# Minibinder variants against a gammaproteobacterial phage protein

The target is a phage protein from Gammaproteobacteria.

Target sequence: MKAQAYPPSVIRKGAVLYAALYYISDDDKAKVEVTEWIVRSIQKRRNSTSDQRYVNLAQKLDGITWGKRSRKNGDFGWLPSIPSWCLKQFREGGELPFGVYTTRLAALKFAKVSLQEEVQYCEAELKKAQTAEDTQELQEELAENQRLLKAAGAMVKREQNKKKRG

Starting binder: MSRKERIIKILKLALIVLKNPSRLARRIIEKGEENPKNAIRDIKKIIKKAGVEVELDKKELYRILDFVLFLFKVQNGEAKPEEYDFSRFE

Predicted complex (target, then binder):
């Protein structure tokens, strides 16, 4: 028997799941964003004797569109043009893919934890750095991760406050 | 520039990233699927530090990322070279 951390009814075609992105923008601002993952289909794998169905997810990013009909020589037309990181799969009734959650808050909390781990890693590596170049590179990375962690913490608090008010 | 030339440009740049020994290159490989926007910024840094002077738009950066991640899977035996769908560059 499979124990699930989420209500099974949440997973149906058209349902939206959540993950988080974090990055430093071109104008040097720390950004944390929730990404949406849409259940496109729930079906058996081809050439399988098992009745096990699999949930297929597609993610949208700016400038990348899934499900568009192909146009002649289009860069991101029909399904084959979707980058591999925009597709995920998991067993129906099983664990969600790594970093994917049923709520925005859970996705943001995971991003915050991931960034705390990045900060801790940079701090540990700085103690071991043996060249000025490595030290400078790690210090820059640490500073970026600290800015992102601060932004993630703010996003978590903002999302938590929505729940209290709503 | 022809489509073939664009694909070759992207493949050459992806190889520069994949062969780079830095932590930025390792971070692209480890976290690029989860954080593609961060990964393309890291790609830009690596290409600049390698002394390659080239202008890349966002679509080209994502194509570089896609190919880097695929080639790494091939290196690890998690994918076969013939499985890559080059229509992604079209």
């Amino acid at each position: 028997m499979k124990a699930q951390a989420y209500p099974p009814s949440v997973i149906r075609k058209g349902a939206v799941l959540y993950a988080a992105l974090y990055y430093i923008s071109d104008d040097d601002k720390a950004k944390v964003e929730v990404t949406e993952w849409i259940v496109r289909s729930i079906q058996k794998r081809r050439n399988s004797t098992s009745d096990q169905r699999y949930v297929n997810l597609a993610q949208k990013l700016d400038g990348i569109t899934w499900g568009k009909r192909s146009r002649k020589n289009g860069d991101f037309g029909w399904l084959p043009s979707i980058p591999s990181w925009c597709l995920k799969q998991f067993r129906e009734g099983g664990e969600l893919p790594f970093g994917v959650y049923t709520t925005r808050l859970a996705a943001l909390k995971f991003a915050k934890v991931s960034l705390q781990e990045e900060v801790q890693y940079c701090e540990a590596e700085l103690k071991k750095a043996q060249t000025a170049e490595d030290t400078q590179e790690l210090q820059e990375e640490l500073a970026e991760n600290q800015r992102l962690l601060k932004a993630a913490g703010a996003m978590v608090k903002r999302e938590q406050n929505k729940k209290k008010r709503g | 520039m022809s489509r073939k030339e664009r694909i070759i440009k992207i493949l050459k740049l992806a190889l520069i990233v994949l062969k780079n020994p830095s932590r930025l290159a390792r971070r692209i490989i480890e976290k690029g699927e989860e954080n593609p926007k961060n990964a393309i910024r890291d790609i830009k840094k690596i290409i600049k530090k390698a002394g390659v002077e080239v202008e890349l738009d966002k679509k080209e950066l994502y194509r570089i990322l896609d190919f880097v991640l695929f080639l790494f899977k091939v290196q690890n035996g998690e994918a076969k070279p013939e499985e890559y769908d080059f229509s992604r560059f079209e």

All structures and binding effects described here are computed predictions, not measurements.

## 1. N38D

The N38D variant is predicted to associate far less readily than the current lead, which is the starting binder. N38, in binder helix 3, rests against target Y23, and the variant cannot be placed reliably. Aspartate is nearly the same size, so its negative charge is the likely problem.

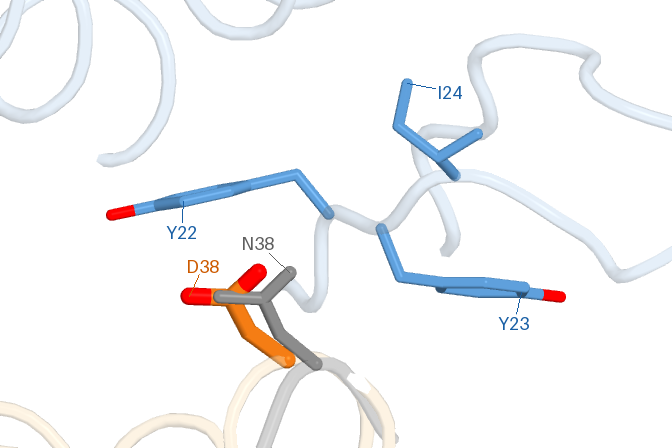
N38D near target Y22, Y23 and I24, with the old side chain gray, the new one orange and target residues blue. Each close-up shows one of several predicted models, with close polar atoms joined by dashes; the text goes by what most predictions agree on, which may be fewer bonds.

## 2. Y62F/L65R

With Y62F/L65R in place, the binder is expected to fall far short of the current lead. Both original helix 4 residues lie against target W85, and no dependable complex emerges after the swaps. Adding charge at a hydrophobic contact could be costly, as could losing the tyrosine hydroxyl.

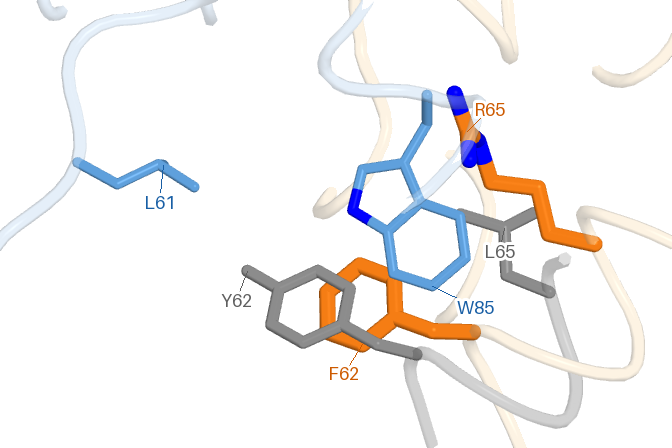
Y62F/L65R with target L61 and W85.

## 3. L65K/E90D

In brief, the prediction for L65K/E90D is much worse, with no settled binding mode. Binder loop residue E90 has no stable target contact to lose, so suspicion falls on the charged lysine replacing leucine against target W85.

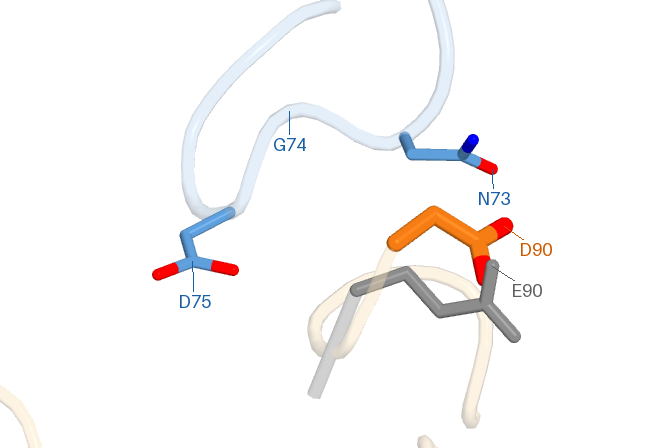
E90D near target N73, G74 and D75, with the variant overlaid on the earlier design's pose.

## 4. L65V

The L65V variant is modelled as associating far less readily than the current lead, and its placement is uncertain. Valine is hydrophobic but shorter than leucine and less suited to a helix. Position 65 may need that reach or helical preference to meet target W85.

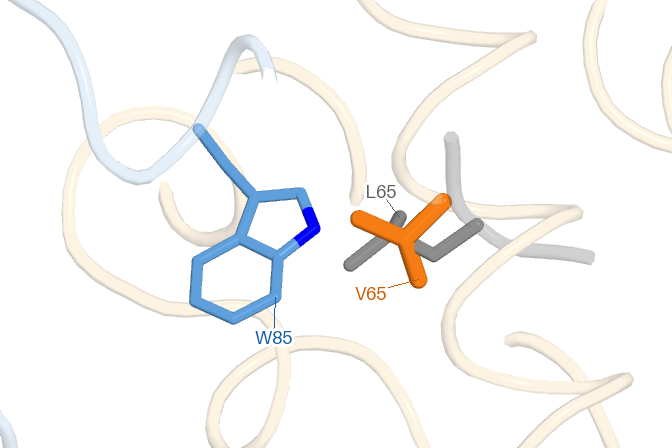
L65V beside target W85.

## 5. L24T/E34R

With L24T/E34R in helix 2, the binder is predicted to underperform the current lead. Binder L24 only grazes target E137, while E34 lies against target F98. Either the lost hydrophobic bulk or the charge reversal could matter, and there is no reliable complex to distinguish them.

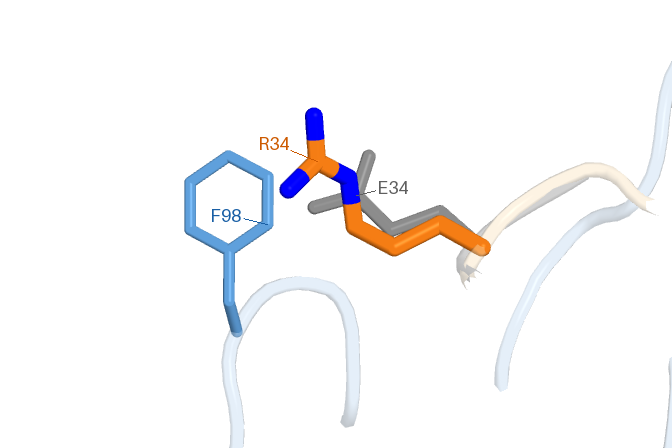
E34R beside target F98.

## 6. K37R/R63E

In a word, the computed verdict on K37R/R63E is worse. Binder K37 lies across target L21 and Y23 and pairs with target E33, while binder R63 pairs with target D75. Glutamate might repel D75, or arginine might fit poorly, but the new contacts are unresolved.

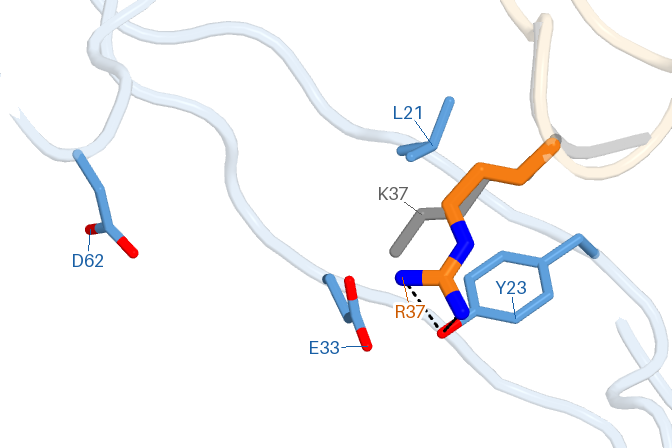
K37R among target L21, Y23, E33 and D62.

## 7. K37Q/F89Y

The K37Q/F89Y variant is expected to associate less readily than the current lead and has no trustworthy pose. Glutamine removes the charge and offers less nonpolar surface to target L21 and Y23. Binder loop residue F89 makes no lasting target contact, though an indirect effect remains possible.

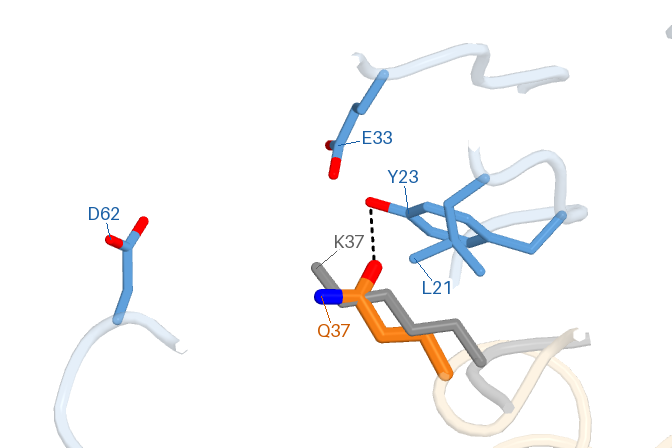
K37Q among target L21, Y23, E33 and D62.

## 8. S87D/E90P

With S87D/E90P in place, the binder is predicted to roughly match the current lead, and neither swap is kept. Binder S87 only brushes target P80 and S81. Neither new loop residue engages the target steadily, so little seems gained or lost.

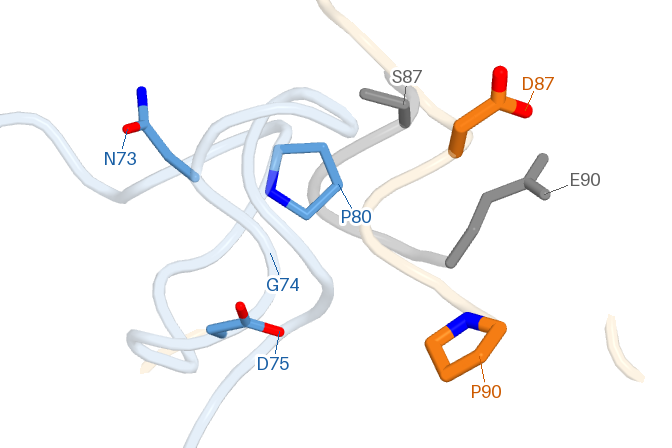
S87D/E90P with target N73, G74, D75 and P80.

## 9. R27K/L65V

The prediction for R27K/L65V comes down to one word: worse. Binder R27, in helix 2, forms a salt bridge with target E141, and lysine retains its charge. The drop is smaller than for L65V alone, but the complex is too uncertain to show why.

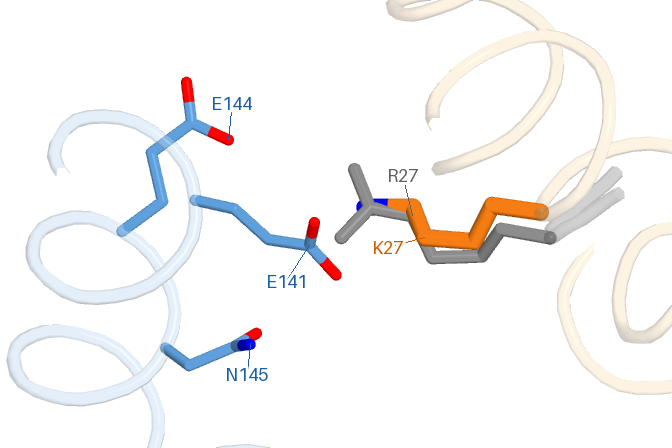
R27K near target E141, E144 and N145.

## 10. K31L/R63Y

The K31L/R63Y variant is computed to associate far less readily than the current lead, with no well-defined placement. Binder K31 and R63 form salt bridges with target E118 and D75, respectively. Removing both positive charges plausibly costs attraction to these acidic sites.

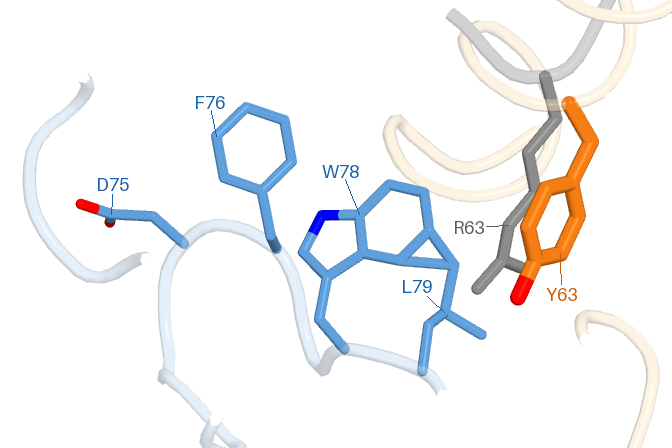
R63Y near target D75, F76, W78 and L79.

## 11. E33L/K37F

With E33L/K37F in place, the binder is expected to be about level with the current lead, which stays unchanged. Binder L33 keeps the contact with target W85 and adds S84. F37 still covers target L21 and Y23 but gives up the salt bridge to target E33.

The binder shifts, pairing its K49 with target E133, while its R27 and N35 lose packing against target E141 and Y22, respectively. These gains and losses may cancel.

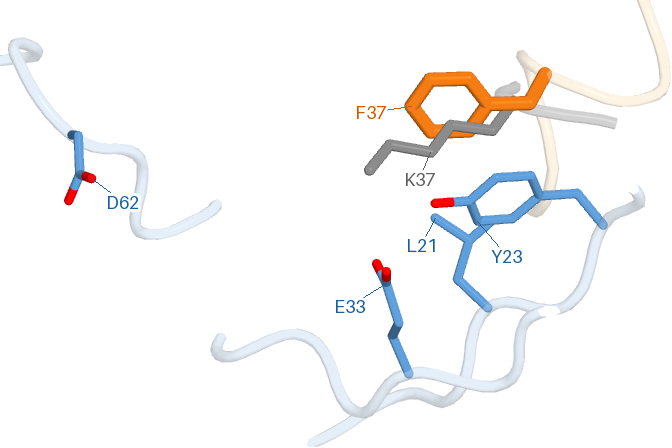
K37F among target L21, Y23, E33 and D62.

## 12. K58Q/R88F

In short, K58Q/R88F is predicted to be far better, and it becomes the current lead. In the binder's terminal loop, R88 only skims the target, whereas F88 nestles against target S81, I82 and P83 and makes a backbone-to-backbone hydrogen bond with P80. In helix 4, Q58 replaces an unengaged lysine and hydrogen-bonds to the backbone of target D62.

The pose shifts: binder D66 gains a hydrogen bond to target W85, and binder S87 settles against target P80. Binder R23 and N35 lose their packing with target Y121 and L21, respectively. An aromatic ring plausibly suits the nonpolar isoleucine and proline, although either swap could contribute.

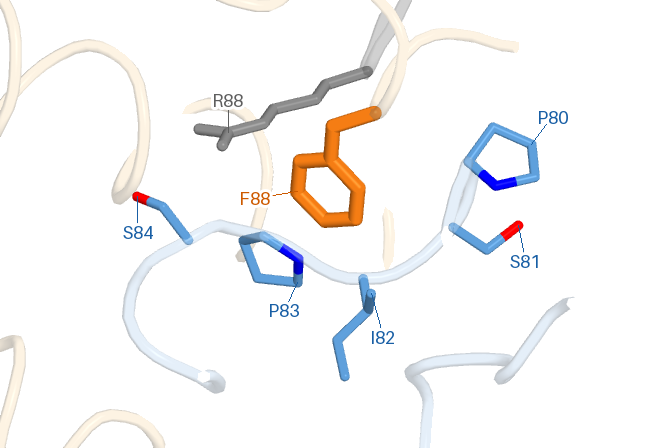
R88F beside target residues P80 through S84.

## 13. Y62F

The Y62F variant is predicted to associate less readily than the current lead. The ring still meets target L61, I64 and W85, but no longer G63. Binder S87 loses target P80, and binder F88 trades target S81 for I64. The hydroxyl may help seat helix 4 and the terminal loop.

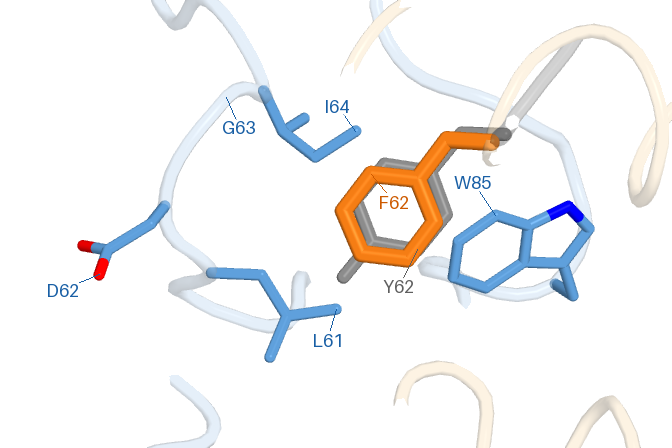
Y62F with target residues L61 through I64 and W85.

## 14. R23K/N35I

With R23K/N35I in place, the binder is modelled as greatly underperforming the current lead, and it docks unreliably. Binder R23 lies along target E137 and L138 and pairs with E141. Binder loop residue N35 hydrogen-bonds to the backbone of target Y22. Isoleucine's side chain cannot make that bond, and lysine has less reach than arginine, so both may hurt.

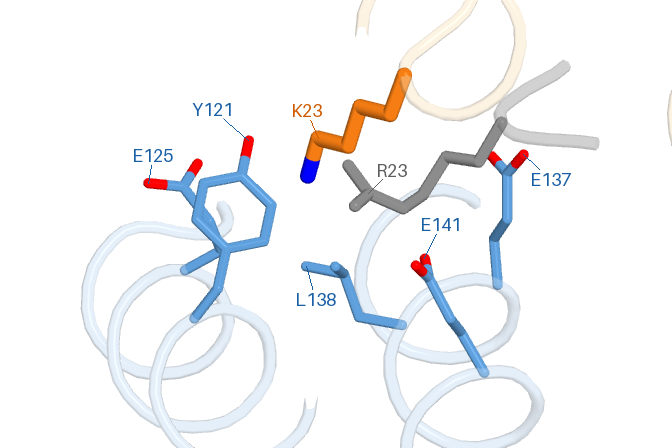
R23K near target Y121, E125, E137, L138 and E141.

## 15. K59L

In a word, the prediction for K59L is better, and the swap joins K58Q/R88F in the current lead. This helix 4 position hardly reaches the target: lysine grazes target G63 and S81, leucine only G63. Binder F88 gains target I64, but it also does so with Y62F, so the contacts do not fully explain the improvement.

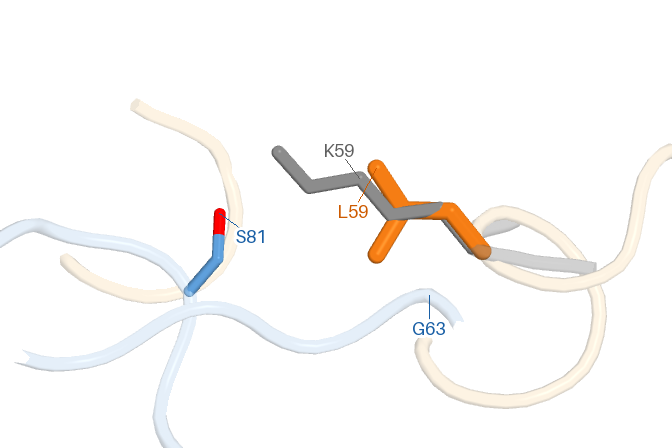
K59L near target G63 and S81.

## 16. F88D

The F88D variant is expected to associate far less readily than the current lead. Binder F88 covers target I64, S81, I82 and P83, while aspartate holds no stable contact. The pose also moves, and binder P36 loses target L61. This single swap supports the idea that the patch favors a large nonpolar partner.

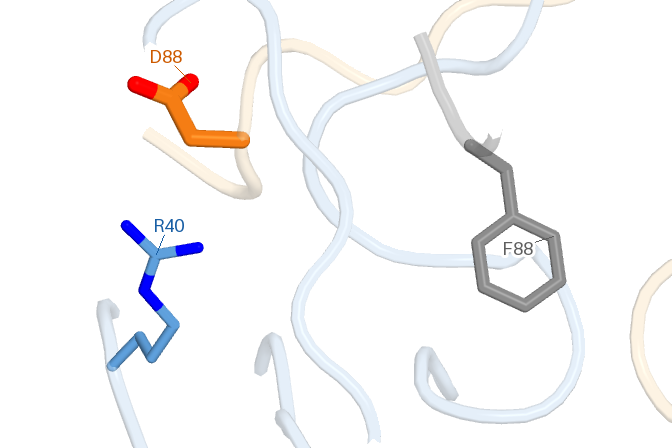
F88D with target R40, showing the old binder overlaid on the new pose.

## 17. N38Q/R41L

With N38Q/R41L in helix 3, the binder is predicted to outbind the current lead, and both swaps are kept. Q38 preserves the contact with target Y23. L41 joins it there, giving up arginine's contact with target I24 and salt bridge to E144. Binder K45 also loses target E144, and binder N35 stops packing against target Y22. Fuller coverage of the Y23 ring may outweigh these losses, though neither swap is tested alone.

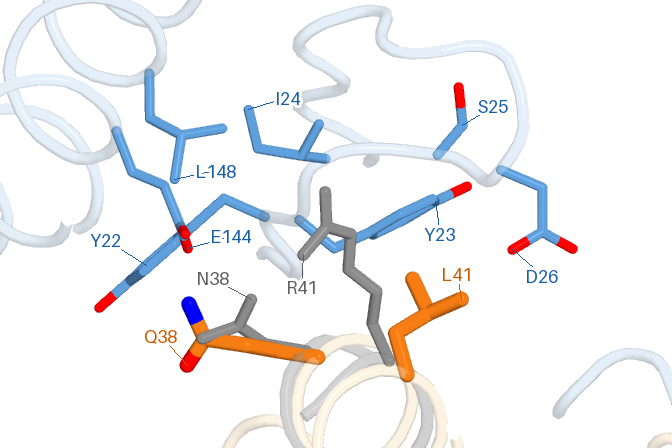
N38Q/R41L with target residues Y22 through D26, E144 and L148.

## 18. E33R/F88M

Summed up, the computed result for E33R/F88M is worse than the current lead. Binder position 33 touches target W85 either way, but M88 only brushes target P83, losing phenylalanine's broad contact. Flexible methionine is probably a poor substitute for the ring, although the charge reversal may also count.

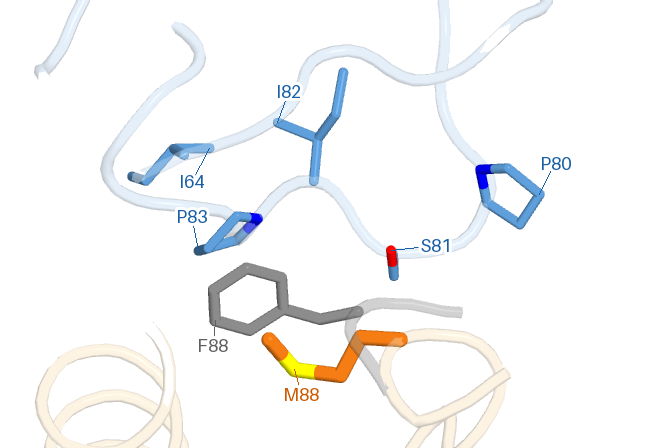
F88M near target I64 and P80 through P83.

## The best design and what the target favors

Design 17 is the best overall. It carries N38Q/R41L/K58Q/K59L/R88F and is predicted to bind far better than the starting binder, with a confidently modelled interface.

Final binder: MSRKERIIKILKLALIVLKNPSRLARRIIEKGEENPKQAILDIKKIIKKAGVEVELDQLELYRILDFVLFLFKVQNGEAKPEEYDFSFFE

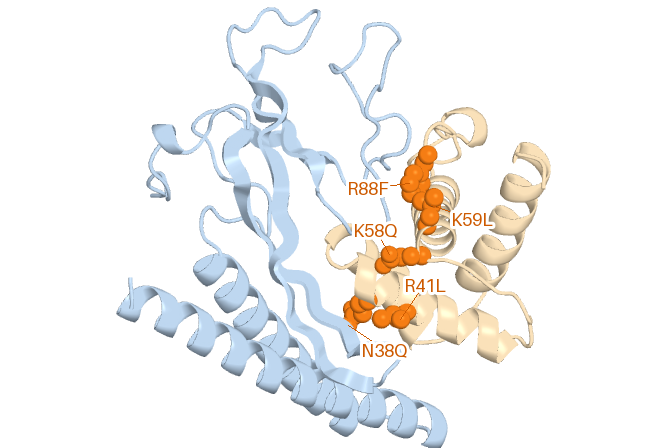
The final complex, with the target pale blue, the binder pale orange and side chains that differ from the start as orange spheres.

The predictions favor a binder that surrounds target W85, here with E33, P36, Y62, L65, L69 and a hydrogen bond from D66. Leucine is preferred at binder position 65 and tyrosine at 62. Phenylalanine at 88 suits the neighboring target patch of I64, I82 and P83. Binder Q38 and L41 are favored as a pair against target Y23, as is leucine at 59, while Q58 is supported only together with F88.

Around these contacts, the favored design keeps binder N35 on the backbone of target Y22, and positive side chains at 23, 27, 31, 37 and 44 facing the target's acidic residues, although their individual contributions are untested. The predictions argue against aspartate at binder positions 38 or 88, valine at 65 and phenylalanine at 62. Less certainly, because the evidence comes from paired swaps, they also disfavor a positive charge at 65, methionine at 88, and removing the charges at 31 and 63 together.